Q: A glutamate set among tyrosines marks this site on glutathione-specific gamma-glutamylcyclotransferase.

The target sequence is: MTQHFFGYGSLVNRATHSYPDAQAATLKGWRRTWIHTNTHPQSFLSVIRDPDCTIAGLVAHVPNGDWAALDTREIGYARHLDQAALGQTPHPIQVYAVPPKNRAASDPHPILLSYIDVVIQGFLAEYGPQGAVDFFDTTTGWHTPILNDRDAPIYPRAQLLTAEETALVDESLREIGARIIR

The starting minibinder is: MTAEEFIEEIKKAESKEEKVEIFKEFVEESPDELFDLNIEELDIEEDVKKAFYDYLLKHSGWV

Predicted structure:
């Protein structure tokens, strides 16, 4: 039974969890994108099949196969078995993706800036500044407005960013022409 | 519990607290059924809908 997950958003940020044996890894065949769901009034980060894409993320161990806690954290997603590359070595993993029955098509929900902050802090820690910038270039769906909730973060695992980290997020969002709302 | 059974259970409940406990149990026991539920369309008080959303948000990680 597979006992590792591949995270591509906030799970990349080790401040948001304590899963052991965490390592940087890549996942081929999936594209990271913002998705609107039926269950939540905020946009979710997810993945969809795309054979030409490779995304960066983090693999970590789920001790004793105790998926219940992580599944509870990831309400709104379903798990898929795949293989991630740790260096050149394939490794079996579970990846969370919003299932088709939870995809909303009609009502746009904002992306939370407090969530983007957490994700980018994680990518910066695991991949350095270029890897953090690359998150924006390898993620689609940026036409969705971003709610600036930094003064009162809505994302439950919000992190305190340094001024340098905040500047990286803000500059990157400006570069892609993101629409920030209040 | 199915989404349909959940809807019938919250009709029987008399308090916000009871409805929230039924919702927590539903999500915990039957997470796939959550996808068949539209909270906005439930015939319940707005403060109960908000409590459901607050519970989901508290437990969301967004991968």
């Amino acid at each position: 039974m597979t006992q590792h997950f591949f995270g591509y958003g906030s799970l990349v940020n080790r401040a948001t969890h304590s899963y052991p044996d965490a390592q940087a890894a890549t996942l081929k065949g999936w594209r990271r994108t913002w998705i609107h769901t039926n269950t939540h009034p905020q946009s979710f980060l997810s993945v969809i099949r795309d054979p030409d894409c490779t995304i960066a993320g983090l693999v970590a161990h789920v001790p004793n196969g105790d998926w219940a806690a992580l599944d509870t954290r990831e309400i709104g997603y379903a798990r898929h078995l795949d293989q991630a590359a740790l260096g050149q070595t394939p490794h079996p993993i579970q990846v969370y993706a919003v299932p088709p029955k939870n995809r909303a098509a009609s009502d746009p929900h904002p992306i939370l800036l407090s969530y983007i902050d957490v994700v980018i802090q994680g990518f910066l820690a695991e991949y350095g500044p270029q890897g953090a910038v690359d998150f924006f270039d390898t993620t689609t769906g940026w036409h969705t407005p971003i709610l600036n909730d930094r003064d009162a973060p809505i994302y439950p695992r919000a992190q305190l960013l340094t001024a340098e980290e905040t500047a990286l997020v803000d500059e990157s969002l400006r570069e892609i022409g993101a629409r920030i709302i209040r | 519990m199915t989404a349909e059974e959940f809807i019938e259970e919250i009709k029987k409940a008399e308090s916000k607290e009871e409805k929230v406990e039924i919702f927590k149990e539903f999500v915990e026991e039957s997470p796939d059924e959550l996808f068949d539920l539209n909270i906005e369309e439930l015939d319940i008080e707005e403060d109960v809908k908000k409590a459901f959303y607050d519970y989901l948000l508290k437990h969301s990680g967004w991968v």

How do they meet?

A: That glutamate, target E74, hydrogen-bonds to the backbone of the binder's tail, whose W62 and V63 lie among the target's aromatic rings. All structures and outcomes here are computed predictions, judged at the interface, rather than measurements.

Q: The first trial makes binder changes F35N, H59I and W62M. F35 touches target G76, P99, K101 and N102, H59 grazes target I75, and W62 contacts target residues including F44, Y115 and Y155. How does affinity change?

A: It probably rises greatly, and this becomes the parent sequence, the base for further changes. N35 adds a hydrogen bond to target N102, I59 rests against I75, and M62 keeps those aromatic neighbours. Any of them could contribute.

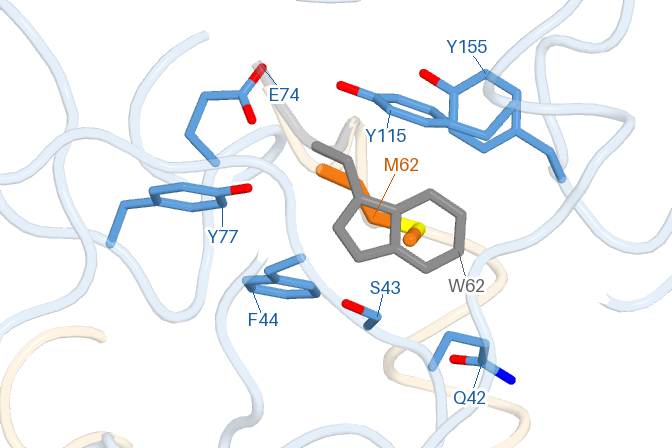
W62M near target F44, Y115 and Y155, with the old side chain gray, the new orange and target residues blue. Only one of the repeated predictions is pictured each time, with dashes for its possible hydrogen bonds; only those that persist from model to model count as bonds in the text.

Q: L34 touches target T39 and I75, and L57 target I154 and P156. Does L34I with L57I bind more tightly?

A: Yes, by prediction, and both changes carry forward. I34 keeps the same partners while I57 shifts to target P41. Branching nearer the backbone may suit either position.

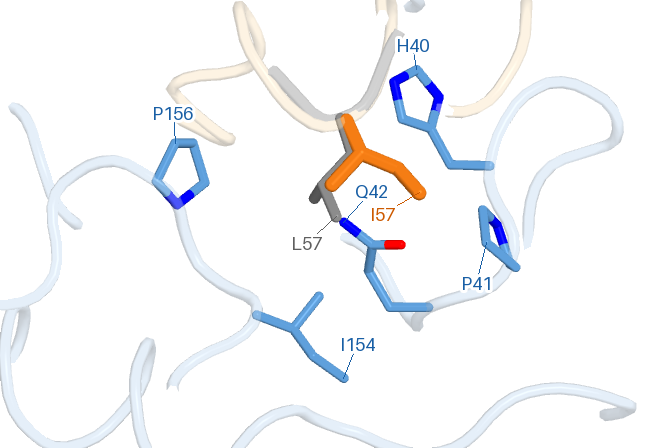
L57I near target P41, I154 and P156.

Q: I59 meets target I75 and R157, and M62 target Q42 and the aromatic pocket. Does I59V with M62I retain less affinity?

A: Yes, predicted affinity falls, so the parent sequence stays. I62 keeps the pocket contacts, but V59 only grazes its partners, suggesting valine is too short.

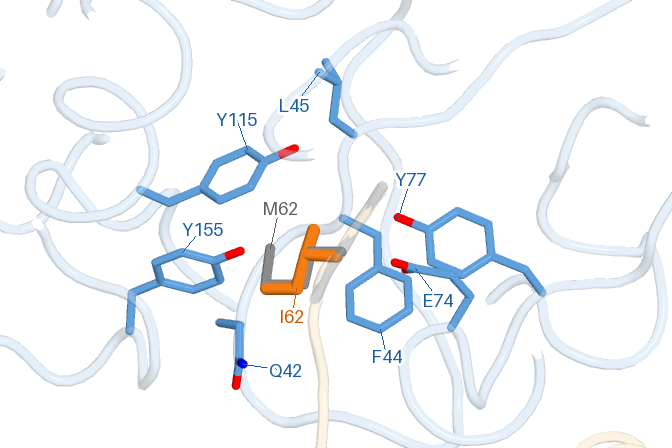
M62I near target Q42, F44, Y115 and Y155.

Q: How does I59L with G61N fare? I59 leans on target I75, and G61's backbone bonds to target S10, R73 and Y155.

A: Far worse in the predictions. N61 bonds to target R157, but binder L59 and L56 lose I75, and M62 loses its bond to target E74. Leucine's shape or the loss of glycine's flexibility may displace the tail.

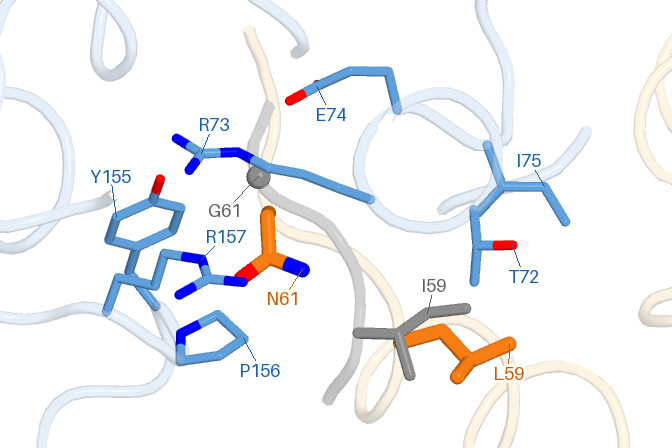
G61N and I59L near target R73, I75 and R157.

Q: N35 bonds to target N102, and Y53 touches target T39. What do N35D and Y53Q do to affinity?

A: They probably lower it sharply. D35 loses that bond and contact with target G76 and P99, while Q53 finds no lasting partner. Aspartate lacks asparagine's hydrogen-bond donor, which may matter alongside the missing ring.

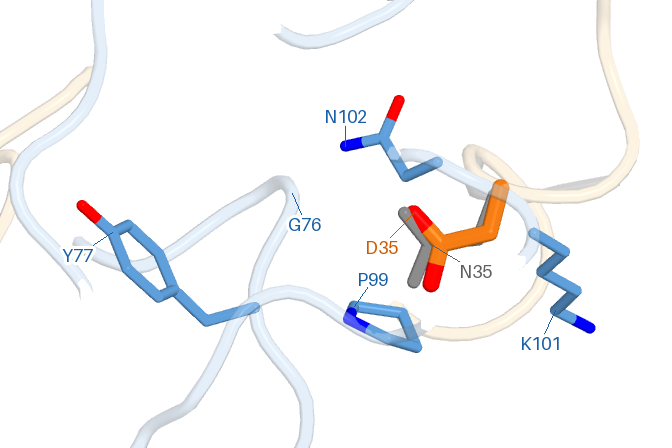
N35D near target G76, P99, K101 and N102.

Q: I34 touches target T39 and I75, and M62 occupies the aromatic pocket. Does reverting with I34L and M62W tighten binding?

A: No, predicted binding is weaker. Both positions keep their partners, so the contacts don't explain the decline.

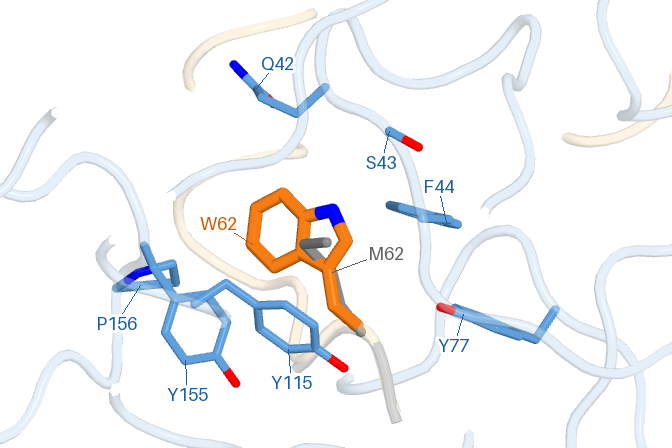
M62W near target Q42, F44, Y115 and Y155.

Q: N35 bonds to target N102, K58 grazes target P156, and M62 sits in its pocket. Do N35Y, K58W and M62Y cost affinity?

A: Yes, a large loss is predicted. Y35 trades the N102 bond for bonds to the target backbone, Y62 bonds to target Q42, and W58 stays peripheral. The larger rings may fit awkwardly despite their new bonds.

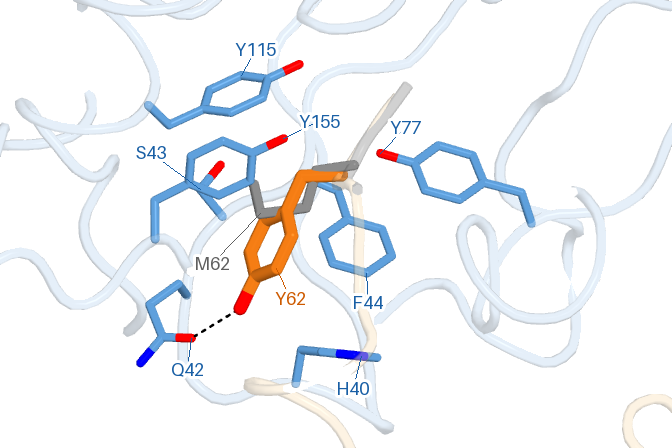
M62Y near target H40, Q42, F44 and Y115.

Q: D36 forms a salt bridge with target K101, and I57 touches target P41. How does D36Q with I57F fare?

A: Much worse, as modelled. Neutral Q36 loses the bridge. F57 reaches target H40, L112 and I154, among others, while binder S60 loses its H40 bond. Lost charge pairing and crowding are both plausible causes.

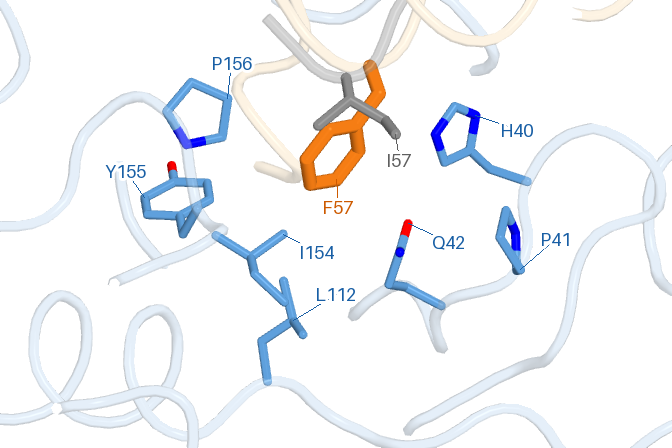
I57F near target H40, P41, L112 and I154.

Q: Neither E8 nor F23 makes lasting target contact. How do E8K and F23L affect affinity?

A: They probably raise it greatly, and both join the parent sequence. Neither new residue engages the target, yet binder N35 gains a bond to target Y77's backbone, and binder N38 and I39 bond to target N38. A shift in the binder's fold might be responsible.

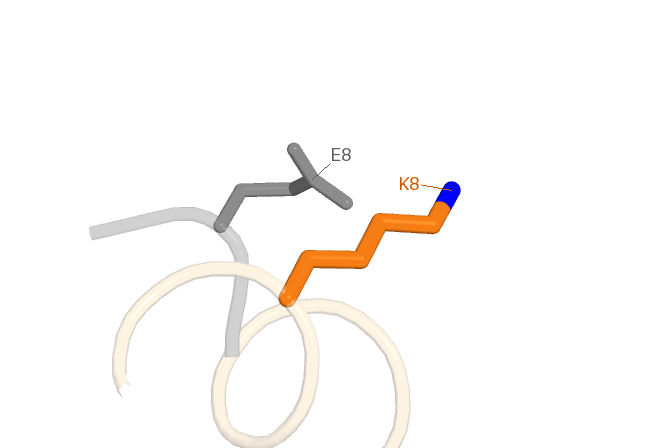
E8K, with no target residue close enough to draw.

Q: D36 pairs with target K101, binder N38 bonds to target N38, and V63's backbone bonds to target Y8 through L11. Do D36E, N38D and V63L tighten binding?

A: No, weaker binding is expected. E36 keeps the salt bridge, but D38 loses its hydrogen bond, and L63 loses backbone bonds to target Y8 and L11. These losses may outweigh its new bonds to target Y77 and Y115.

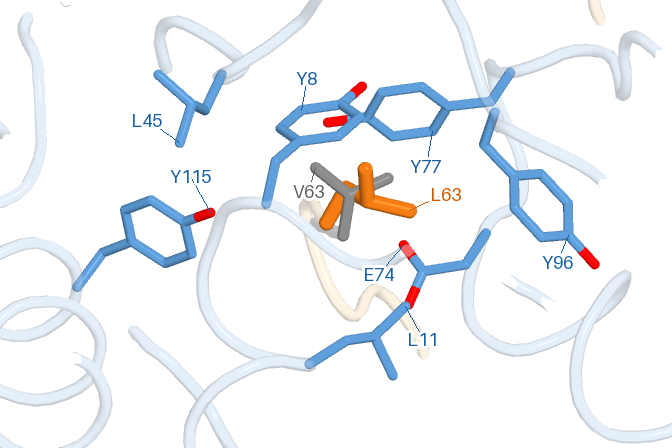
V63L near target Y8, L11, Y77 and Y96.

Q: S60 bonds to target H40, M62 occupies the pocket, and V63's target neighbours include L45 and Y96. Is less affinity retained with S60G, M62W and V63A?

A: No, about the same is predicted, and the parent sequence stays. A63 loses L45, Y96 and some backbone bonds, G60 holds H40 through its backbone, and W62 adds target H40, S43, L112 and P156. Smaller neighbours may make room for tryptophan, balancing the losses.

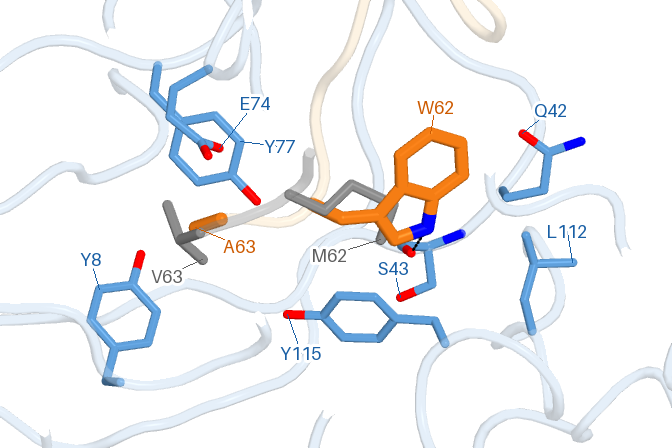
M62W and V63A near target Y8, S43, Y77 and L112.

Q: I34 touches target I75, and Y53 lies along target T39, H40 and P41. How does I34Q with Y53K fare?

A: Far worse by prediction, with no reliable placement of the binder from which to read contacts. More polar side chains may undermine the packing there.

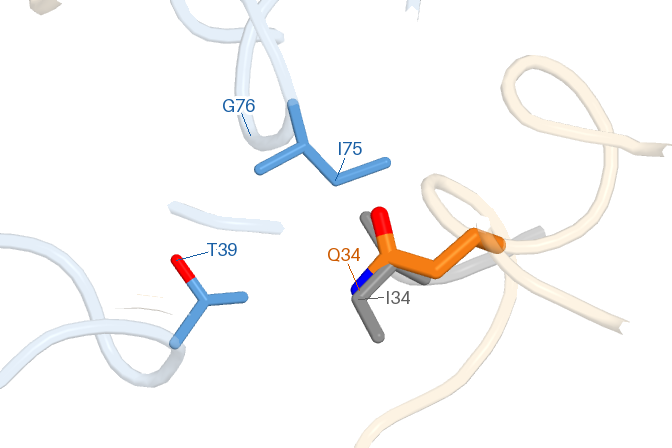
I34Q near target T39, I75 and G76.

Q: I39 meets target N38 and T39, and S60 bonds to target H40. How do I39Y and S60T alter affinity?

A: They probably reduce it greatly. T60 keeps its bond and adds target F44 and I75, while Y39 bonds to target T39's backbone. However, binder positions 38 and 39 lose their bonds to target N38, suggesting a disturbed loop.

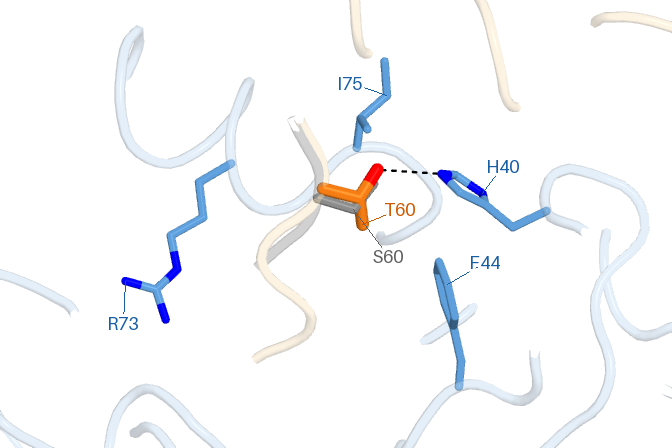
S60T near target H40, F44 and I75.

Q: I59 rests on target I75, and M62's backbone bonds to target E74 and Y115. Does I59F with M62W bind more tightly?

A: No, modelled binding is much weaker. Both rings add contacts, but the tail loses hydrogen bonds from position 60 to target H40, 62 to E74 and 63 to S10. Their bulk may push it out of alignment.

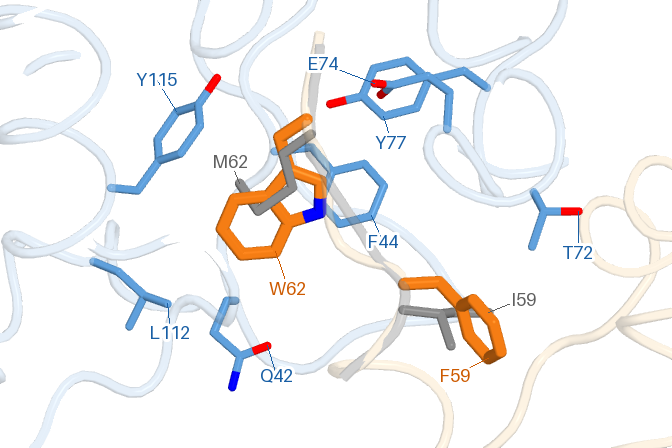
M62W and I59F near target F44, T72, E74 and Y115.

Q: P31 grazes target D71 and I75, and Y53 covers target T39 through P41. Does P31I with Y53M retain less affinity?

A: Yes, far less is predicted. I31 settles against target D71, T72 and I75, but M53 only brushes T39, and binder V27 loses I75. As with glutamine and lysine at 53, the missing ring may contribute.

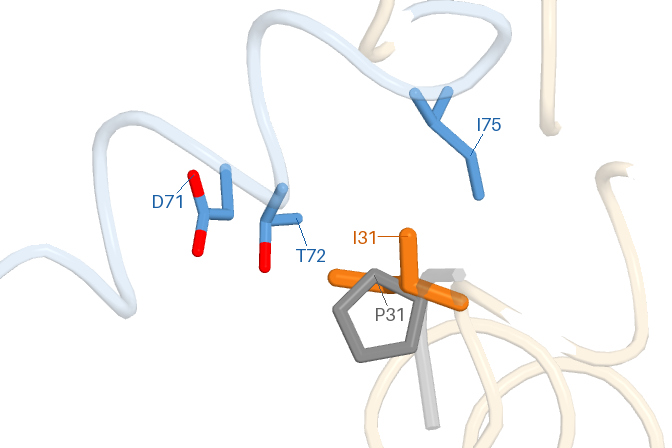
P31I near target D71, T72 and I75.

Q: Which design is best overall?

A: The one carrying E8K, F23L, L34I, F35N, L57I, H59I and W62M. It is predicted to bind far better than the start, with a confidently modelled interface.

Its sequence is: MTAEEFIKEIKKAESKEEKVEILKEFVEESPDEINDLNIEELDIEEDVKKAFYDYLIKISGMV

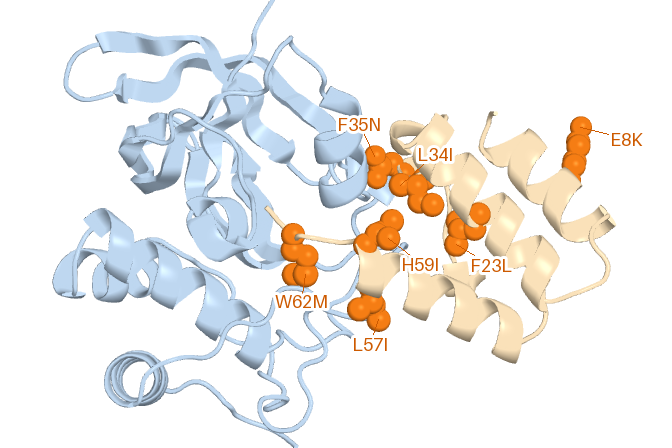
The final complex, with the target pale blue, the binder pale orange and side chains that differ from the start as orange spheres.

Q: What does this target want from a binder?

A: The predictions favor a tail whose backbone bonds to target Y8 through L11, R73 and E74, with small S60 and G61, flexible, nonpolar M62 in the aromatic pocket, and compact V63. They favor nonpolar V27, I34, L56 and I59 around target I75, and aromatic Y53 and branched I57 against target P41. The polar anchors are N35's amide at target Y77 and N102, D36's negative charge at target K101, and binder N38 and I39 at target N38. Positions away from the interface can matter too.

Every trial combines changes, so individual preferences remain inferences. Still, the predictions argue against removing the ring at binder position 53 or the charge at 36, putting acids at 35 or 38, and adding large rings from 57 to 62 without making room for them.